The target is sporulation protein cse60 from the Terrabacteria group, or possibly one domain of it. Its binding site is a set of β-strands with an adjoining hydrophobic loop, and the binder is a helical minibinder of 91 residues.

Target sequence: MLYTFFGDIMKVKVIDEGHEKDLEESINNFIKENNIDIIDIKFNSSCSIYGEEQIYCFSALIMYESNNKE

Starting binder: SPEWRERMRALIDGLPPDSPARNMLVMVYFFHQEEAEMEALIEVLEPARGGGELRFLEALNEAVQQLPDTPEMARIKRMLARQVEAARRAQ

Folding the sequences together gives this model.
Amino acid sequence: MLYTFFGDIMKVKVIDEGHEKDLEESINNFIKENNIDIIDIKFNSSCSIYGEEQIYCFSALIMYESNNKE
Amino acid sequence: SPEWRERMRALIDGLPPDSPARNMLVMVYFFHQEEAEMEALIEVLEPARGGGELRFLEALNEAVQQLPDTPEMARIKRMLARQVEAARRAQ
């Protein structure tokens, strides 16, 4: 079965957090609070250095389909 | 959280849920989180808000051409071109 990002069944969500544990919690909350089937989750992290400051961003791309029955 | 990420999130959240424009912007953002290039993209996209699905897709398609072609971005660019074509046929 060929799957596409924009078929009638696939949806995407991006979540950003400043800490890895916060990202984990946000992903779990999204799954718990919605009636969805996860197709894939991709992770990314970045660090921006601005002078002496380091700013981290932990991101997730959630690819899913909605279970809108019942 | 840097201001440019908040502006990007506002653009995404302002697009209709599950719309092709929203999905494509999410993909572009996730796979190229580089401040300078995303800020330039935001500057182009913010004026396109409220112009409808096709207008936003066209603006996004033009803006992504300046992004480097990683394997993921090249696929996203091809998908975006197809979404633009599909939206044009629906008009």
């Amino acid at each position: 079965m060929l799957y596409t990002f924009f078929g009638d069944i696939m949806k995407v969500k991006v979540i950003d957090e400043g800490h890895e544990k916060d990202l984990e919690e946000s992903i779990n909350n999204f799954i718990k609070e919605n009636n969805i089937d996860i197709i894939d989750i991709k992770f990314n992290s970045s660090c921006s250095i601005y002078g002496e400051e380091q700013i981290y961003c932990f991101s997730a791309l959630i690819m899913y389909e909605s279970n809108n029955k019942e | 959280s840097p201001e440019w990420r908040e502006r990007m999130r506002a653009l995404i959240d302002g697009l209709p849920p599950d719309s092709p424009a929203r999905n494509m912007l999410v993909m572009v953002y996730f796979f190229h989180q580089e401040e300078a290039e995303m800020e330039a993209l935001i500057e182009v996209l913010e004026p396109a808000r409220g112009g409808g699905e096709l207008r936003f897709l066209e603006a996004l398609n033009e803006a992504v051409q300046q992004l480097p072609d990683t394997p993921e971005m090249a696929r996203i660019k091809r998908m975006l071109a197809r979404q633009v074509e599909a939206a044009r046929r629906a008009q």

At the start, the binder's second helix lies across target Val12, Val14 and Leu61 in the strands and reaches Phe5 and Phe6 in the loop. All structures and outcomes here come from comparing modelled complexes, and none is measured. Each step mutates the parent, the best binder so far, and only a predicted improvement replaces it.

Step 1 is Pro2Ala, at a proline in the binder's N-terminal loop that has no consistent contact with the target. Computed binding goes down. The variant cannot be placed reliably on the target, and the contacts do not explain the loss.

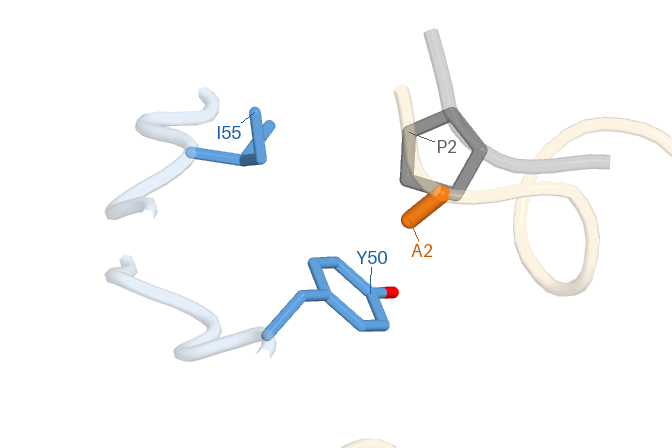
Pro2Ala near target Tyr50 and Ile55, with the old side chain in gray, the new one in orange and target residues in blue. Only one of the repeated predictions is pictured each time, with dashes for its possible hydrogen bonds; a bond that most other predictions lack is treated as absent in the text.

Step 2, Phe30Tyr, adds a hydroxyl to a helix 2 ring that rests on target Lys42, Phe43, Asn44, Ser59, Ala60 and Leu61. The result is a large predicted loss, with no well-defined binding mode. The ring probably fits too closely to accommodate an extra polar group.

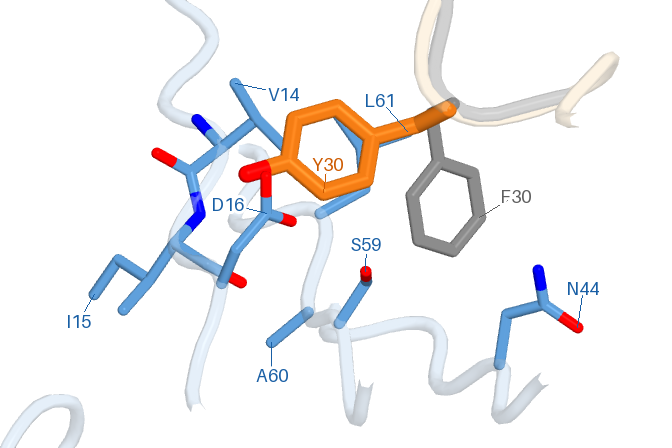
Phe30Tyr laid onto the parent's pose, among target residues including Asn44, Ser59 and Leu61.

Step 3 is Gly14Ala/Met27His. Binder Gly14 in helix 1 has no regular target partner, while Met27 in helix 2 touches target Phe5 and Leu61. The variant is a much poorer predicted binder, and its placement is uncertain. Polar histidine may suit that greasy patch badly, though neither mutation is tested alone.

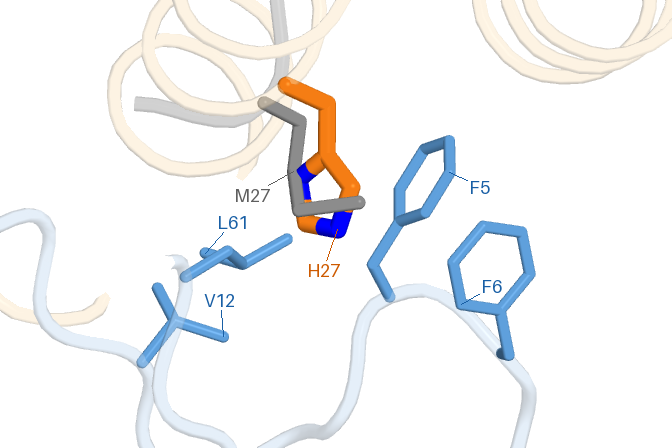
Met27His with target Phe5, Phe6, Val12 and Leu61.

Step 4, Phe30Val, returns to the ring lying over the target strands that carry Asn44 and Leu61. Computed binding drops sharply, and no convincing complex emerges. Valine is hydrophobic, but it is likely too short to cover this surface, and it is also less suited to a helix.

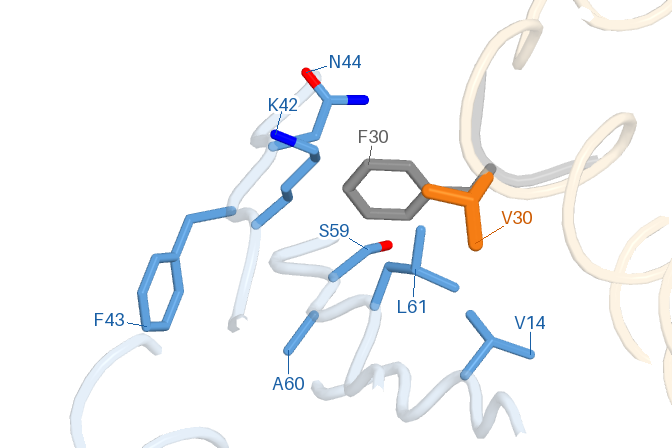
Phe30Val laid onto the parent's pose, near target Lys42, Asn44, Ser59 and Leu61.

Step 5 is Arg9Phe/Asp18Glu. Arg9 in helix 1 touches target Val14 and hydrogen-bonds to its backbone, close to the like charge of target Lys13. Asp18, in a binder loop, forms a salt bridge with target Lys11. The pair is predicted to be very damaging and leaves the docking unresolved. Phenylalanine's side chain cannot hydrogen-bond and the longer glutamate may misplace the charge, so either could be responsible.

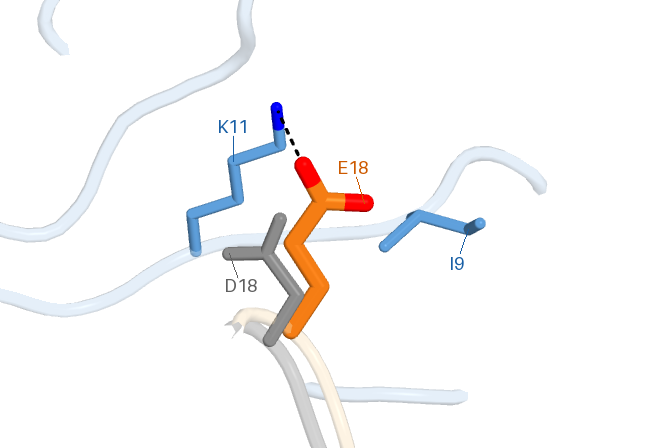
Asp18Glu beside target Ile9 and Lys11.

Step 6, Ile12Gly, removes a helix 1 side chain that only grazes target Val14. The variant is far inferior by the score and has no dependable pose. With so little direct contact at stake, the likelier cause is that glycine loosens the helix or the binder's core.

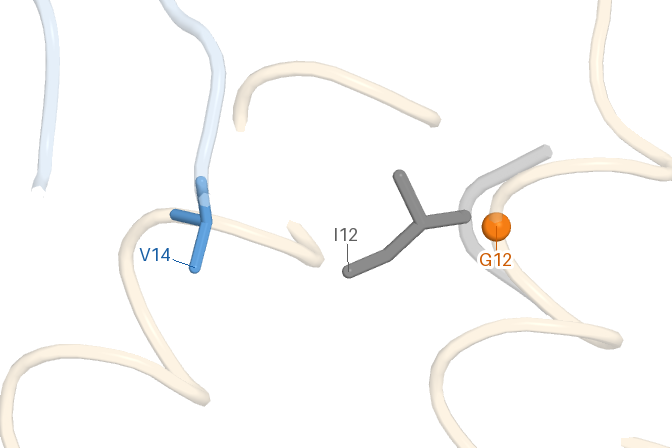
Ile12Gly next to target Val14.

Step 7 is Arg75Val in helix 5, where the arginine just brushes target Tyr3. Computed binding is about level, so the parent stays. Valine settles against target Leu2 and Tyr3, and binder Glu35 gains packing and a hydrogen bond with target Tyr50. Added contacts need not bring a net benefit.

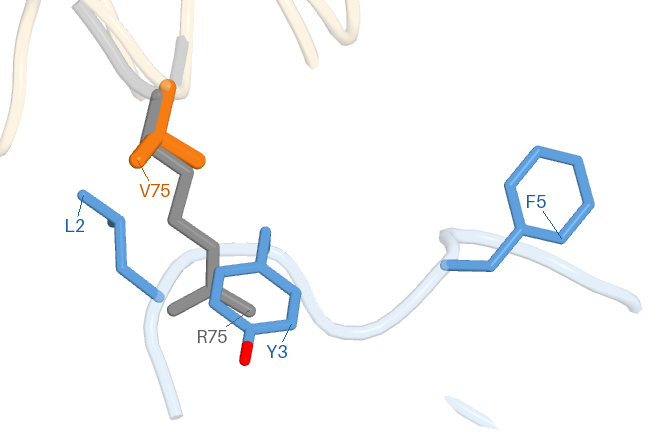
Arg75Val with target Leu2, Tyr3 and Phe5.

Step 8 is Asn23Ile/Met79Glu. Asn23 in helix 2 sits against target Phe6 and Val12, and Met79 in helix 5 against target Phe5 and Phe6. Computed binding goes up, and both mutations enter the parent. Ile23 keeps the same neighbours, Glu79 touches Phe6, and binder Glu35 hydrogen-bonds to target Tyr50. Isoleucine plausibly matches its nonpolar surroundings better than an amide does, but this step cannot divide the credit.

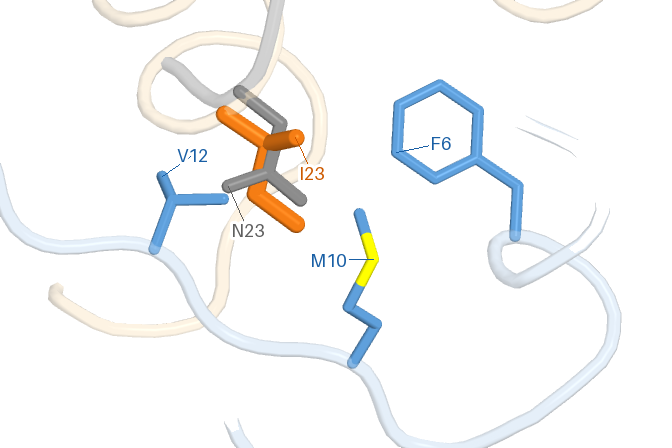
Asn23Ile among target Phe6, Met10 and Val12.

Step 9, Asp18Gly/Phe30Leu, changes both the acid paired with target Lys11 and the ring over target Asn44 and Leu61. A large predicted loss follows, without a trustworthy binding geometry. Glycine cannot form the salt bridge and leucine lacks a flat aromatic face, and either or both may matter.

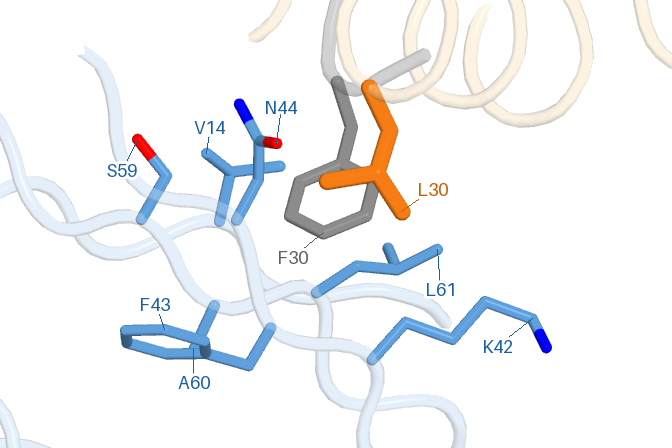
Phe30Leu with target residues including Lys42, Phe43, Asn44 and Leu61.

Step 10 is Arg9Gln, at an arginine that in the current parent forms a salt bridge with target Asp16. The mutation is predicted to be tolerated, with no clear gain, and is not kept. Glutamine hydrogen-bonds to target Asp16 and the Val14 backbone, suggesting that neutral polar contacts can stand in for the charge pair.

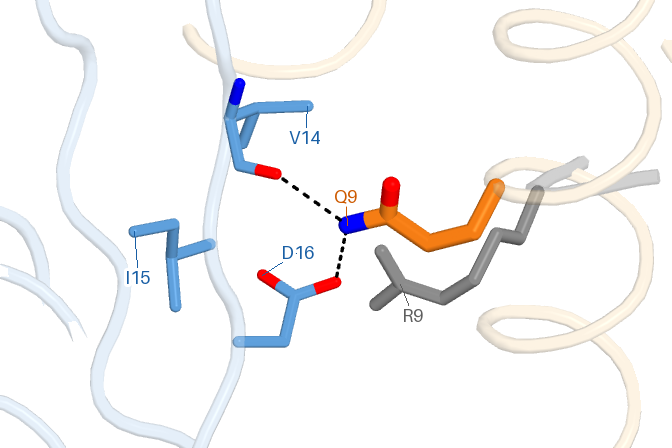
Arg9Gln beside target Val14, Ile15 and Asp16.

Step 11, Pro2Gln, replaces a proline now in marginal contact with target Tyr50. The variant is a better predicted binder and becomes the parent. Gln2 hydrogen-bonds to target Ser48 and Tyr50 and leans on Ile55. Tyr50 also gains a hydrogen bond with the backbone of binder Ser1 and packing from binder Glu35. Since alanine here was a predicted loss, the benefit probably comes from glutamine's reach and amide group more than from removing proline.

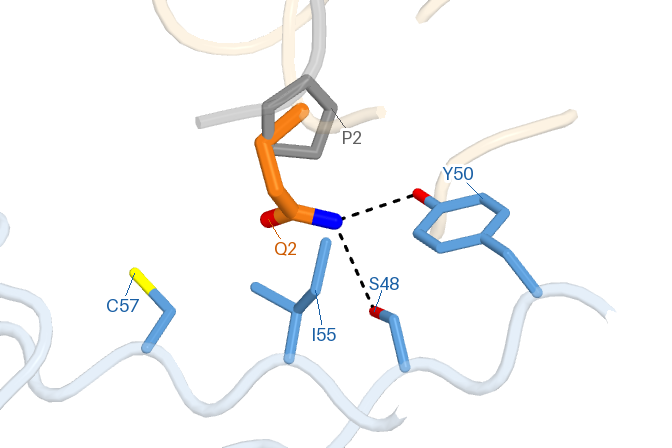
Pro2Gln with target Ser48, Tyr50, Ile55 and Cys57.

Step 12 is Ser1Gly/Ile76Phe. Ser1 makes that backbone bond to target Tyr50, while Ile76 in helix 5 has no lasting target contact. Computed binding falls steeply. Neither new residue engages the target, and the binder loses both Asp18's salt bridge to target Lys11 and Gln33's hydrogen bond to target Ser59. These distant losses suggest a shifted binder, perhaps through a bulkier helix 5 or a looser terminus.

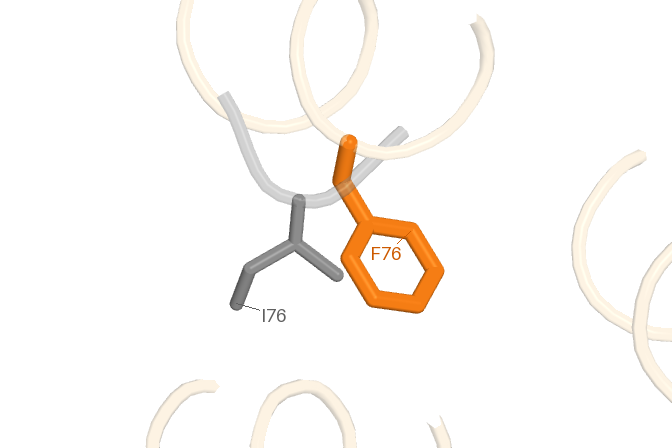
Ile76Phe, with no target residue near enough to be drawn.

Step 13 is Gln2Glu/Phe31Leu. Gln2 contacts target Ser48, Tyr50 and Ile55, and Phe31 in helix 2 lies against target Lys42 and Leu61. The variant is a far poorer predicted binder whose position on the target is unclear. Glutamate gives up the amide's hydrogen-bond donor and leucine offers less surface, but their effects cannot be separated.

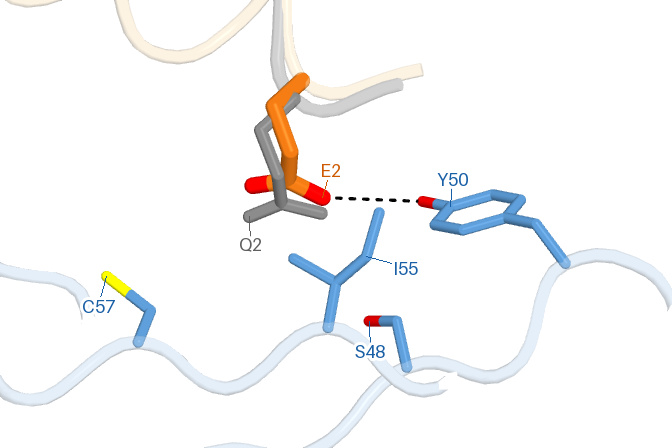
Gln2Glu near target Ser48, Tyr50, Ile55 and Cys57.

Step 14, Glu79Met, restores the starting residue where the parent's glutamate touches target Phe5 and Phe6. The reversion is predicted to be strongly damaging. Methionine here contacts only Phe6. This isolates Glu79 as valuable in the current parent, although the contacts hardly explain why, since methionine reached both rings in the starting design.

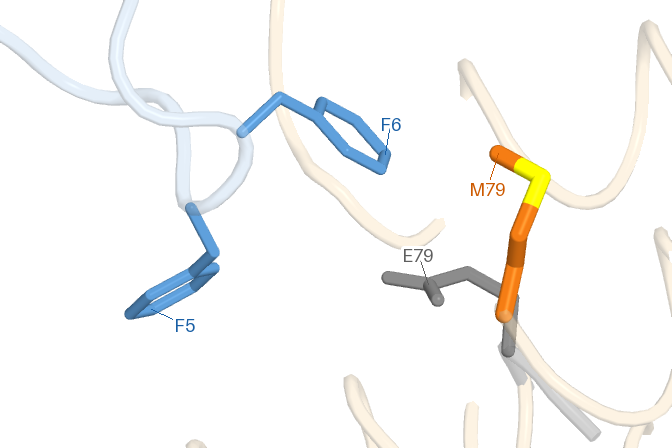
Glu79Met beside target Phe5 and Phe6.

Step 15 is Arg22Met, at a helix 2 arginine with no persistent target contact. It brings a predicted gain and is carried forward. Met22 rests on target Val12, probably extending the hydrophobic face formed by binder Ile23 and Val26.

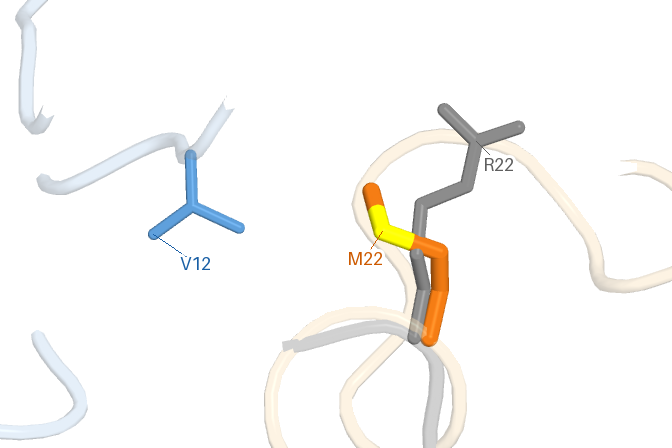
Arg22Met next to target Val12.

Step 16, Tyr29Phe, takes the hydroxyl off a helix 2 tyrosine that touches target Val14 and Asp16 and hydrogen-bonds to the latter. Computed binding goes down by a wide margin. The ring keeps both neighbours, so the missing hydrogen bond is the likely cause. Elsewhere, binder Met27 trades target Phe5 for Leu2, and a new salt bridge from binder Arg5 to Asp16 evidently does not compensate.

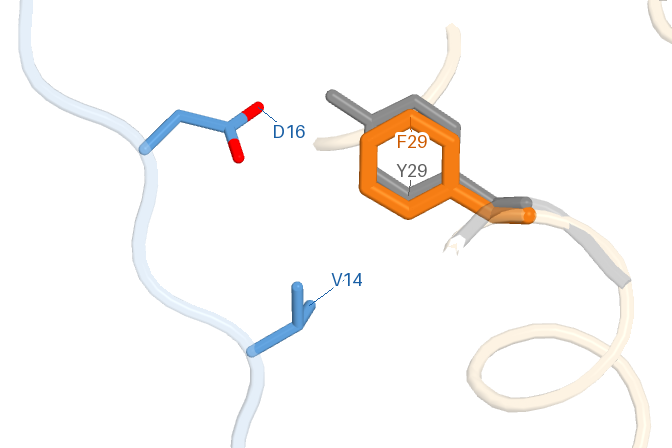
Tyr29Phe with target Val14 and Asp16.

Step 17 applies Gln2Glu/Phe31Leu to the parent carrying Met22, again altering the amide at target Ser48 and Tyr50 and the ring at target Lys42 and Leu61. The variant is again far inferior by the score, with no reliable placement. The extra packing from Met22 apparently cannot offset what this pair removes.

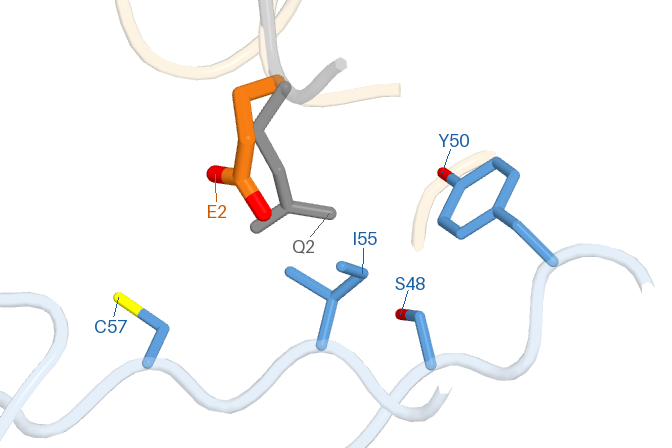
Gln2Glu with target Ser48, Tyr50, Ile55 and Cys57.

The best design overall comes from step 15. It carries Pro2Gln/Arg22Met/Asn23Ile/Met79Glu, is a far better predicted binder than the start, and has a confidently modelled interface.

Final binder: SQEWRERMRALIDGLPPDSPAMIMLVMVYFFHQEEAEMEALIEVLEPARGGGELRFLEALNEAVQQLPDTPEMARIKRELARQVEAARRAQ

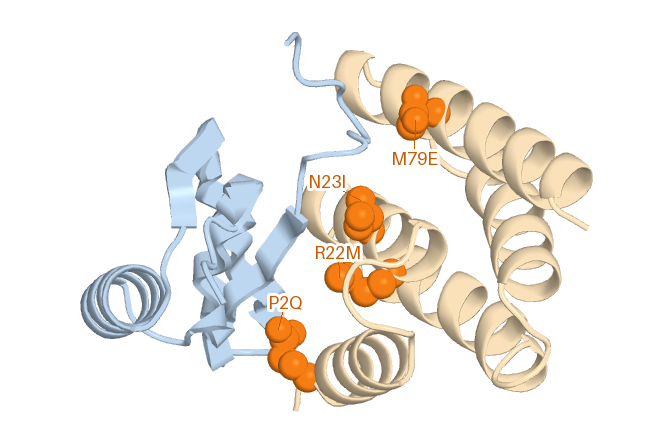
The final complex, with the target in pale blue, the binder in pale orange and side chains that differ from the start as orange spheres.

Against this target, the predictions favor a hydrophobic face on binder helix 2, with Met22, Ile23, Met24, Val26 and Met27 covering target Phe5, Phe6, Val12, Val14 and Leu61. Binder position 30 prefers phenylalanine to tyrosine or valine, and position 29 prefers tyrosine, whose hydroxyl can reach target Asp16. Binder Phe31 also seems worth keeping, though it is only changed alongside another mutation.

Around that face, the predictions favor polar binder residues: glutamine at position 2 for target Ser48 and Tyr50, a hydrogen-bond donor such as arginine or glutamine at 9, and glutamate over methionine at 79. Aspartate at 18 supplies a salt bridge to target Lys11, although its contribution is never isolated. The predictions weigh against glycine at position 12, trimming or hydroxylating the ring at 30, and removing the hydroxyl at 29. On the weaker evidence of paired mutations, they also caution against histidine at 27, leucine at 30 or 31, glutamate at 2, and phenylalanine at 9 or 76.